The starting design was an antibody Fv modelled against a DUF2934 domain-containing protein from Alphaproteobacteria, with loops from both chains resting on a largely helical surface. All structures and binding outcomes described here were predicted by computation, and none came from an experiment.

Target sequence: MSKVIEDAKQALAHLKAGGYSLGAEWEHAHALCQDHEGEQIHDRIHALCHRIEGDIGNAAYWDRRGNQRSPEIPFEEEAALLEAQL

Starting design: VH: EVKLEESGAELVRPGASVTLSCAASGYTFTDATIHWVKQPPVGGLEWIGTLYPDIDYTAYNQNFKGRATLTADKSSSTAYMELRSLTSEDSAVYYCTRHSPPHRSRGSVNGLDYWGQGTSVTVSS VL: DIQMTQSPSSLSASLGGKVTITCQSSQDVGRLLGWYQHKPGKGPRLLIHYISTRAPDIPSRFSGSGSGRDYSFSISNLEPEDTATYYCLQRSLFPLTFGAGTKLELK

Predicted complex (target, then binder):
């Protein structure tokens, strides 16, 4: 299993453990995505991190880098769709 | 040492277009975004739009969509705003400002941290 | 659009004193709330980002707080150079929106 895939799974697990809110789990997930900038799945998880934070400008940036439109669904559902891509 | 140098004052006729420039120095131009902000003679600040030079993407305030175009020349580290179909209500000082997004480094400032000096645009009747 | 209601619109205060300025947002903006100082002839200056985090080189007499829809900004130990107009800014939703500003004058 590549480190890209392992870290993406870990990032999503951290967001779930943190209840999709800011905090230590969010910080861990965000850092994992910063380690893999340019990998599409990480860029998409990165956008989710900024949606949870409420940072529209950065969320839009990572949506575009991750080649996706901004999802307008609950964070838990967005995370599930991202996990299905792994 | 980050600097945003804006172009000089403009006096223009109603119906014309103007292009303002914002020359950036002291940082890697594509590492940050450029916002444009309007300050009319009376009243506060109004956001016009954001240019993402790295990905060539722009978000606009609906009040300016269709009349404003934000572009950049990466080779000269310069951002541009064209404002078309000018009226007297467009007479204002226009600022460019930088945002260094936190996605690039942990613990970075997340705000509009450097601003140009402003460009005065006067639309004569 | 998120409306930012800033109060007061103007105020006057004594050197060495303290002032507090508020912004109320029409919806929760998370932590994407900042405070800016604007003096005539210059571009605005970032003072506070993330509600309460001072920008580099900003003195500790500037502070911010708040959550939900209610945000406050304070300047203690007022100095003559604090004469300026102050704005809050939310960056939670496009369009980004500023409060109407508070003009602070020192006596």
């Amino acid at each position: 299993m590549s480190k890209v895939i392992e870290d993406a799974k870990q990032a999503l697990a951290h967001l779930k453990a943190g209840g999709y809110s800011l905090g230590a789990e969010w910080e861990h997930a965000h850092a994992l995505c910063q380690d893999h900038e340019g990998e599409q799945i990480h860029d998409r998880i990165h956008a989710l991190c900024h949606r949870i934070e409420g940072d529209i400008g950065n969320a839009a940036y990572w949506d575009r880098r991750g080649n996706q439109r901004s999802p307008e669904i609950p964070f838990e559902e967005e995370a599930a769709l991202l996990e299905a891509q792994l | 040492e980050v600097k945003l140098e804006e172009s000089g004052a403009e006096l223009v006729r109603p119906g014309a277009s103007v292009t303002l420039s914002c020359a950036a120095s002291g940082y890697t131009f594509t590492d940050a975004t450029i916002h444009w902000v309007k300050q009319p003679p009376v009243g506060g600040l109004e956001w016009i739009g954001t240019l993402y030079p790295d990905i060539d993407y722009t978000a606009y305030n609906q009040n300016f969509k269709g009349r404003a175009t934000l572009t950049a020349d990466k080779s000269s580290s310069t951002a541009y705003m064209e404002l078309r179909s000018l009226t007297s209500e467009d007479s204002a000082v226009y600022y460019c400002t930088r945002h260094s997004p936190p996605h690039r480094s942990r613990g970075s400032v997340n705000g509009l941290d450097y601003w140009g000096q402003g460009t005065s645009v006067t639309v004569s009747s | 659009d998120i409306q930012m209601t800033q109060s007061p619109s103007s105020l006057s205060a004594s050197l060495g004193g303290k002032v507090t300025i508020t912004c109320q947002s029409s919806q929760d903006v998370g932590r994407l709330l900042g405070w800016y100082q604007h003096k005539p002839g210059k571009g605005p200056r970032l003072l506070i980002h993330y509600i309460s985090t001072r920008a580099p080189d900003i003195p500790s007499r500037f502070s911010g707080s708040g959550s939900g829809r209610d945000y406050s900004f304070s300047i203690s130990n007022l100095e003559p150079e604090d004469t300026a107009t102050y704005y809050c800014l939310q960056r939670s939703l496009f369009p980004l929106t500023f409060g109407a500003g508070t003009k602070l004058e020192l006596k």

Residues are numbered sequentially along each chain, not by an antibody scheme. Binder residues are marked heavy or light, and all others belong to the target.

In CDR-H2, heavy Tyr52, Asp54, Ile55 and Tyr57 lay along the target helix running from Gly57 to Arg65. In CDR-H3, heavy His103 rested against target Trp62, and heavy Asn110 hydrogen-bonded to target Asp55. Light Arg31, Leu32, Tyr50, Arg91 and Phe94 surrounded the target's turn from Glu53 to Ile56, with the arginines forming salt bridges to its acids. Each variant was made from, and compared with, the best design so far, called the incumbent.

## Variant 1: heavy Y52F and P102D

Heavy Y52F removed the hydroxyl from a tyrosine that lay against target Gly57 and Tyr61 and hydrogen-bonded to the Gly57 backbone. Heavy P102D replaced a CDR-H3 proline that only grazed target His50 and Asn58. The pair was predicted to be tolerated, without gain, and the starting design remained the incumbent.

Heavy Phe52 sat against target Ala60 and Tyr61, while heavy Asp102 hydrogen-bonded to target His30, His46, His50 and Trp62 and, through backbone, to Gln34. The cost of stripping water from a carboxylate may have offset these bonds, or the two mutations may have cancelled.

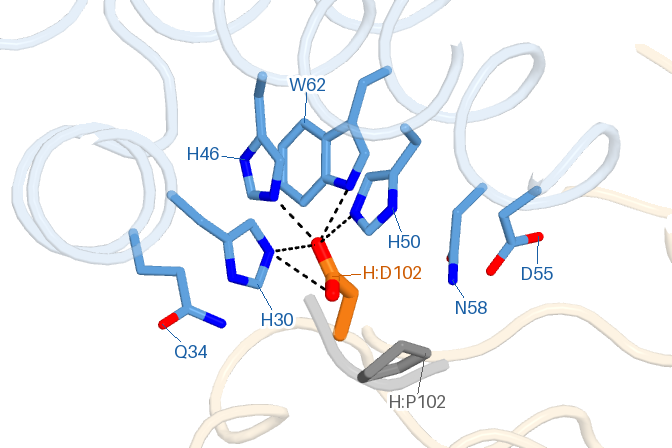
Heavy P102D (old side chain gray, new one orange) among target residues in blue, including His30, His46, His50 and Trp62. These views use one predicted model apiece and draw its polar contacts as dashes; only those that persist from model to model count as bonds in the text.

## Variant 2: heavy Y52F and P102D, light F94W

The same heavy mutations were joined by light F94W, which enlarged a CDR-L3 ring that had rested on target Ile56. This combination came out ahead in the prediction, and all three mutations were carried forward.

Light Trp94 covered target Gly57 as well as Ile56. Heavy Asp102 again bonded to the target's histidines, and heavy His103 gained a hydrogen bond to target Glu37. As the only difference from variant 1, the tryptophan accounted for the gain in this background, probably because its broader ring covered more of the helix.

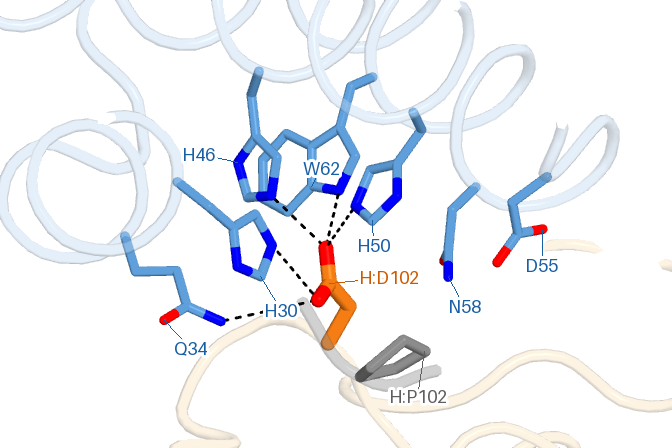
Heavy P102D with target His30, Gln34, His46, His50, Asn58 and Trp62.

## Variant 3: heavy R104I, light R31I and S92L

Three polar residues became hydrophobic. Light Arg31 had touched target Leu22 and formed a salt bridge with Glu53. Heavy Arg104 had only brushed target Glu37, as light Ser92 had brushed target Gly54 and Ile56. The set was predicted to be severely damaging and was discarded.

The binder could not be placed reliably, so no new contacts could be read. Loss of the salt bridge and crowding at the target's turn were both plausible causes, but no mutation was isolated.

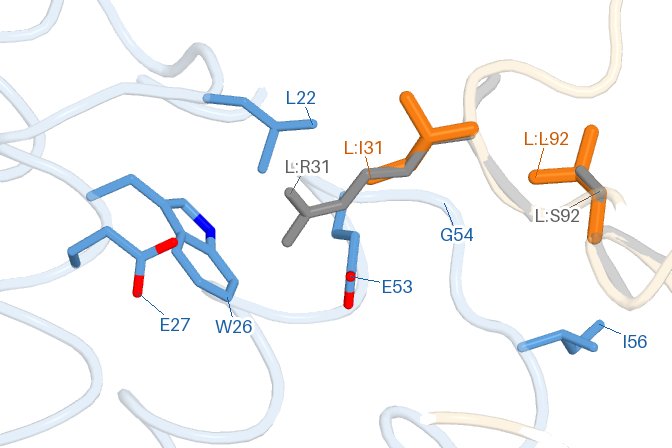
Light R31I and S92L laid onto the earlier design's pose, near target Leu22, Glu53, Gly54 and Ile56.

## Variant 4: heavy D102N and H103Y

Heavy D102N neutralized the aspartate bonded to the target's histidine cluster. Heavy H103Y replaced a histidine that hydrogen-bonded to target Glu37 and Tyr61 and leaned on Trp62. Together they were predicted to impair binding greatly, and the incumbent stood.

No trustworthy arrangement of the complex emerged. Tyrosine may have been too long to reproduce the histidine's bonds, although a contribution from the asparagine could not be excluded.

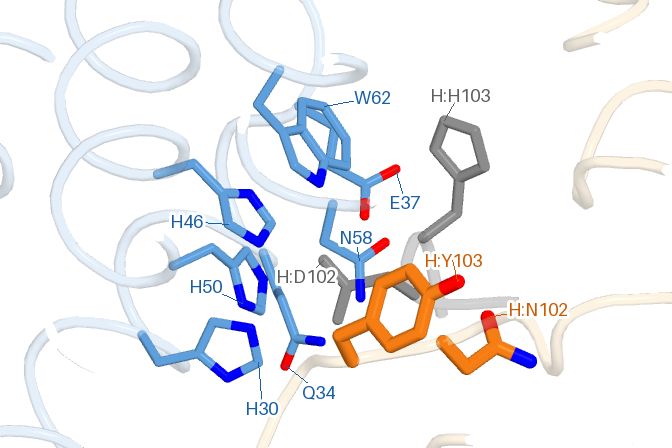
Heavy D102N and H103Y superimposed on the earlier pose, with target His30, Glu37, His46, His50 and Trp62.

## Variant 5: light L32I

Light Leu32, in CDR-L1, lay across target Glu53, Gly54 and Asp55 and was exchanged for its isomer. The variant came out far behind in the prediction and was dropped.

Its position on the target was uncertain. Isoleucine branches closer to the backbone than leucine, so the result suggested that fitting against this turn depended on shape as well as hydrophobicity.

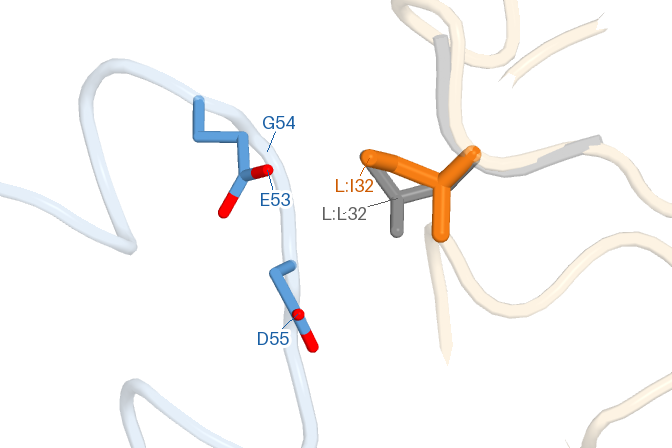
Light L32I laid onto the earlier pose, beside target Glu53, Gly54 and Asp55.

## Variant 6: light S92T and L96F

Both mutations fell in CDR-L3, where light Ser92 skimmed target Gly54 and Ile56 and light Leu96 made no consistent target contact. The pair was predicted to be advantageous, and this variant became the incumbent.

Light Thr92 hydrogen-bonded to the backbone of target Gly54, while light Phe96 just reached target Ile56. Elsewhere, heavy Asp102 settled against target His50, and light Arg91 lost its salt bridge to target Asp55. Threonine's methyl may have held its hydroxyl in a bonding orientation, and phenylalanine may have braced the loop, but their contributions were not separated.

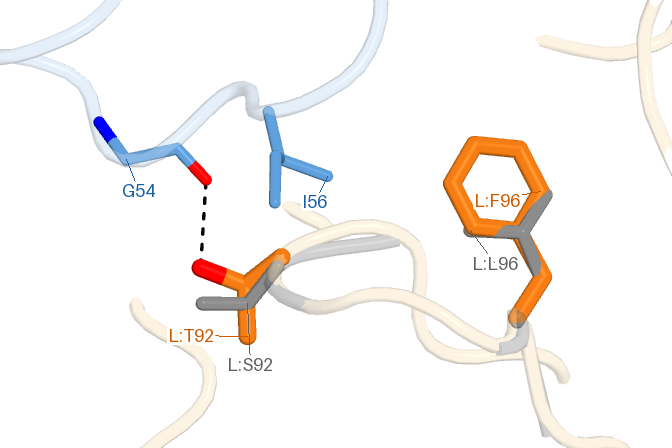
Light S92T and L96F with target Gly54 and Ile56.

## Variant 7: heavy D54R, light L32P and Y50W

Heavy D54R reversed a charge that by now paired with target Arg65. Light L32P replaced the leucine lying across the target's turn, and light Y50W replaced a CDR-L2 tyrosine hydrogen-bonded to target Glu53. Predicted binding was severely impaired, and none was kept.

The computation settled on no dependable binding mode. Any of the three could have been responsible, through charge repulsion, a distorted loop or a lost hydrogen bond.

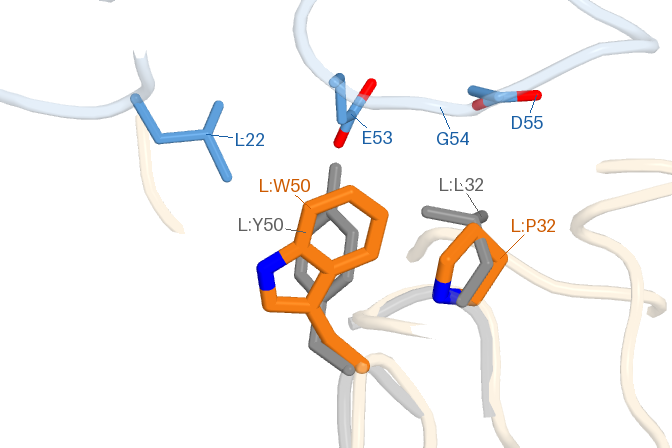
Light L32P and Y50W superimposed on the earlier pose, near target Leu22, Glu53, Gly54 and Asp55.

## Variant 8: heavy F52I

This mutation removed the aromatic ring resting on target Ala60 and Tyr61. It was predicted to be highly damaging, so phenylalanine stayed.

Heavy Ile52 reached target Tyr61 but not Ala60. The contacts of CDR-H3 also shifted, with heavy Asp102 losing its bond to target Trp62. A flat ring probably spanned this helix face in a way that a shorter, branched side chain could not.

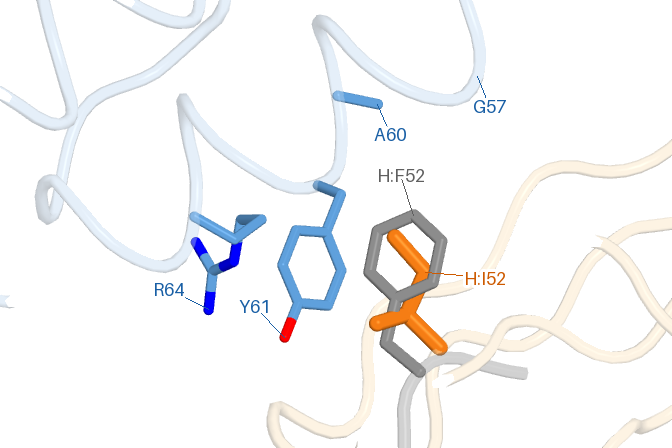
Heavy F52I with target Gly57, Ala60, Tyr61 and Arg64.

## Variant 9: heavy Y57I

Heavy Tyr57, which lay against target Arg64, was changed to isoleucine. The prediction put the variant about level with the incumbent, which was retained.

Heavy Ile57 leaned on the same arginine, suggesting that this contact did not require an aromatic ring.

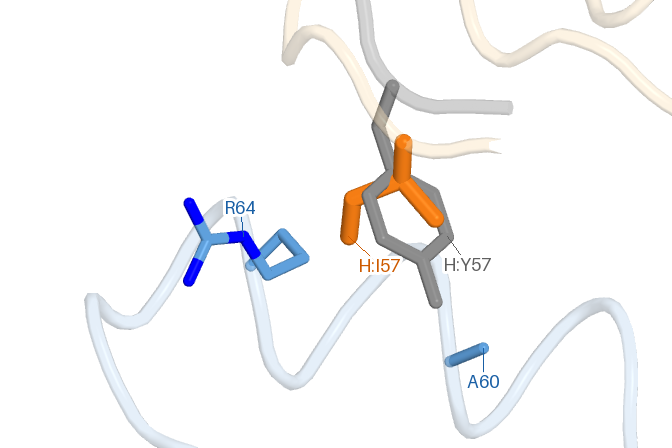
Heavy Y57I beside target Ala60 and Arg64.

## Variant 10: heavy R104N

Heavy Arg104 made a backbone hydrogen bond with target Glu37, and the mutation shortened and neutralized its side chain. It was predicted to be tolerated but brought no advantage and was not adopted.

Heavy Asn104 made only glancing contact with target Gln34, Asp35 and Glu37, while light Arg31 gained a salt bridge to target Glu27. The charge at heavy position 104 appeared to contribute little, despite the acids nearby.

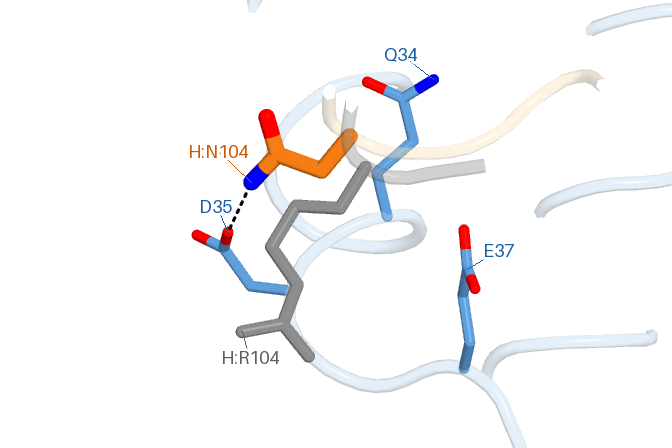
Heavy R104N with target Gln34, Asp35 and Glu37.

## Variant 11: heavy D102P

This mutation restored the original proline in place of an aspartate that hydrogen-bonded to target His30, His46, His50 and Trp62. The variant came out neither ahead nor behind in the prediction, and the incumbent kept its aspartate.

Heavy Pro102 made none of those bonds and rested instead on target Tyr61 and Trp62. In line with variant 1, the polar network seemed to offer little net benefit. Proline may have matched it by stiffening the loop and making nonpolar contact without burying a charge.

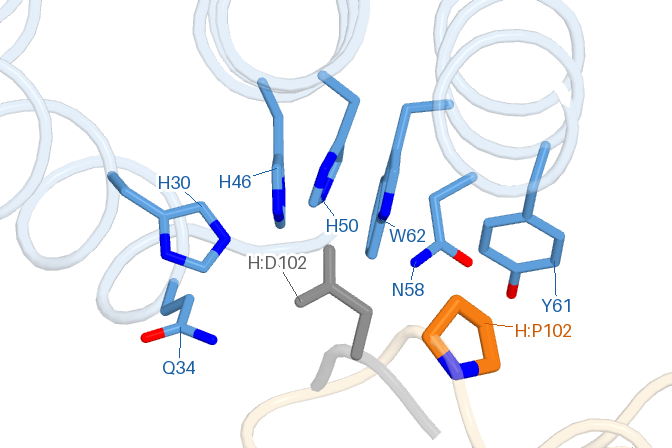
Heavy D102P among target His30, His46, His50, Tyr61 and Trp62.

## Variant 12: light W94Y

Light Trp94, which covered target Ile56 and Gly57, was replaced by a smaller aromatic residue. The mutation was predicted to impair binding sharply and was rejected.

Light Tyr94 retained only the contact with target Ile56. Light Tyr50 also lay less closely against target Glu53, and heavy Asp102 lost its bond to target Trp62. Phenylalanine had likewise missed target Gly57, supporting the inference that the larger indole was needed to cover the surface exposed at this glycine.

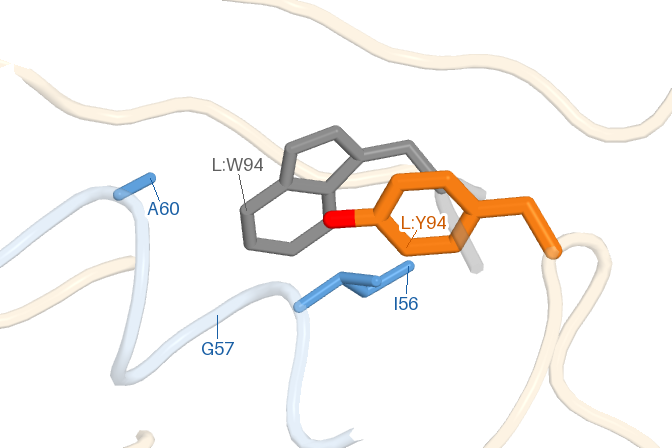
Light W94Y with target Ile56, Gly57 and Ala60.

## Variant 13: heavy D54E, light R31N

Heavy D54E lengthened the acid paired with target Arg65, and light R31N removed the arginine that touched target Leu22 and paired with Glu53. The variant came out behind in the prediction and was set aside.

Both salt bridges disappeared, leaving heavy Glu54 in marginal contact with target Arg65 and light Asn31 with target Leu22. Heavy His103 also let go of target Tyr61, although light Arg91 regained its bridge to target Asp55. The lost charge pairs were a likely cause, but the penalty could not be assigned to either mutation.

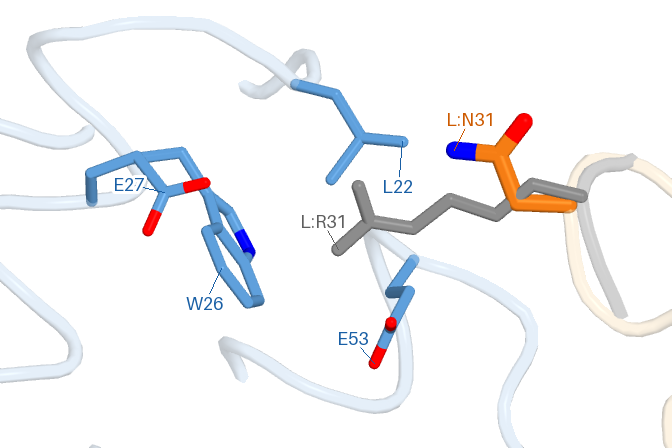
Light R31N near target Leu22, Trp26, Glu27 and Glu53.

## Variant 14: light T92W

Tryptophan replaced the threonine bonded to the backbone of target Gly54. The prediction placed this variant far behind the incumbent, and threonine was kept.

No reliable complex was obtained. Serine and threonine had both been accommodated here, whereas leucine had been part of variant 3, so there was probably little room beside the target's turn.

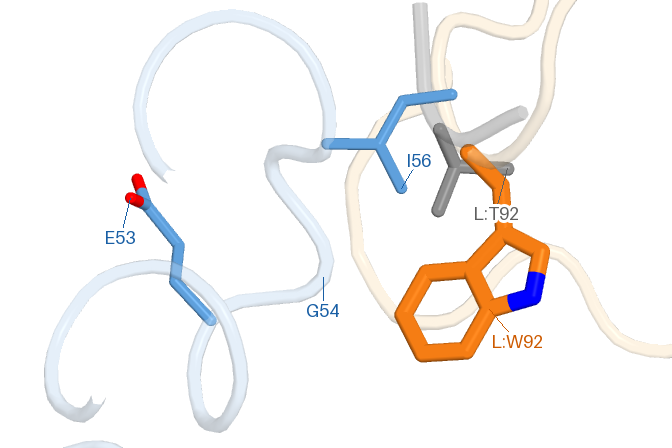
Light T92W laid onto the earlier pose, with target Glu53, Gly54 and Ile56.

## Variant 15: heavy F52I and H103W, light W94L

These mutations altered three rings: heavy Phe52 on target Ala60 and Tyr61, heavy His103 among target Glu37, Tyr61 and Trp62, and light Trp94 on target Ile56 and Gly57. The combination was predicted to be strongly damaging and went no further.

Heavy Ile52 touched only target Ala60, and light Leu94 had no lasting target contact. Heavy Trp103 lay against target Tyr61 and Trp62 without the histidine's hydrogen bonds. Because heavy F52I alone had incurred a large predicted penalty, the effects of the other two remained uncertain.

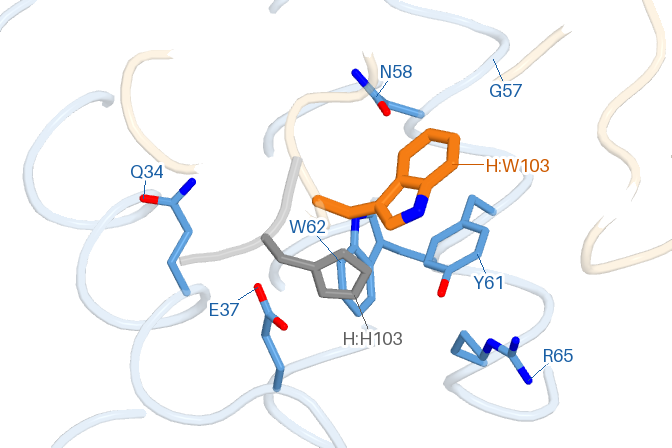
Heavy H103W with target Gln34, Glu37, Tyr61 and Trp62.

## Variant 16: heavy Y57D

Aspartate replaced the tyrosine lying against target Arg64. The mutation was predicted to improve binding, and the variant became the incumbent.

Heavy Asp57 kept the contact with target Arg64 and added a salt bridge to it. Heavy Asp31 also paired with target Arg65, and heavy Pro101 settled onto target Tyr61 and Trp62. Since isoleucine had made little difference here, complementary charge was the likely source of the gain.

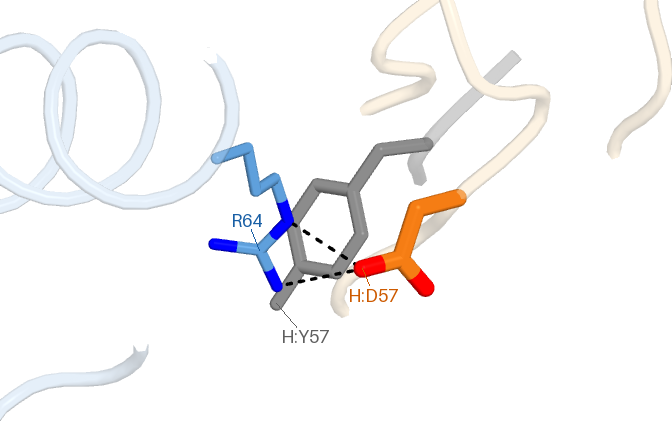
Heavy Y57D beside target Arg64.

## The final design and what the predictions favored

Variant 16 was the best design overall, carrying heavy Y52F, Y57D and P102D with light S92T, F94W and L96F. It came out far ahead of the starting design in the prediction, and its interface was modelled with confidence.

Final design: VH: EVKLEESGAELVRPGASVTLSCAASGYTFTDATIHWVKQPPVGGLEWIGTLFPDIDDTAYNQNFKGRATLTADKSSSTAYMELRSLTSEDSAVYYCTRHSPDHRSRGSVNGLDYWGQGTSVTVSS VL: DIQMTQSPSSLSASLGGKVTITCQSSQDVGRLLGWYQHKPGKGPRLLIHYISTRAPDIPSRFSGSGSGRDYSFSISNLEPEDTATYYCLQRTLWPFTFGAGTKLELK

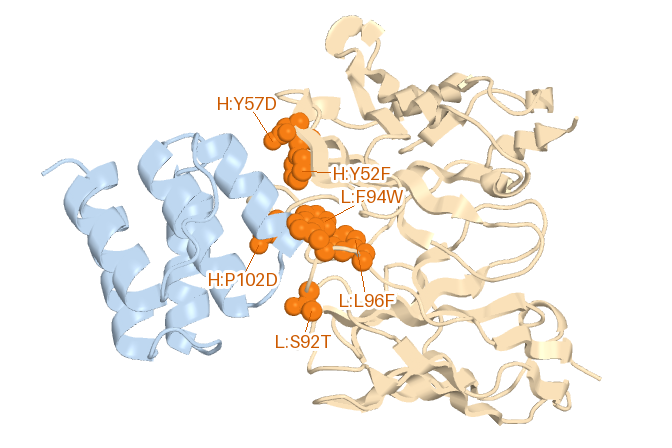
The final complex, with the target pale blue, the binder pale orange and side chains that differ from the start as orange spheres.

Around the target's turn and helix start, from Glu53 to Gly57, the predictions favored a close fit: tryptophan at light 94, leucine at light 32 and a small hydroxyl-bearing residue at light 92, where threonine was advantageous together with light Phe96. They also supported keeping light Arg31 and Tyr50 as partners for target Glu53, although neither was mutated alone.

Along the target helix, they favored an aromatic ring at heavy 52 against target Ala60 and Tyr61, and an acid at heavy 57 facing target Arg64. Histidine at heavy 103, linking target Glu37 and Tyr61, also appeared worth keeping, on evidence from combined mutations only. Heavy 102 accepted either aspartate or proline, and heavy 104 either arginine or asparagine.

The changes to avoid, according to the predictions, were smaller side chains in place of heavy Phe52 or light Trp94, bulk at light 92, branching near the backbone at light 32 and, less certainly, removal of the charge partners of target Glu53 and Arg65.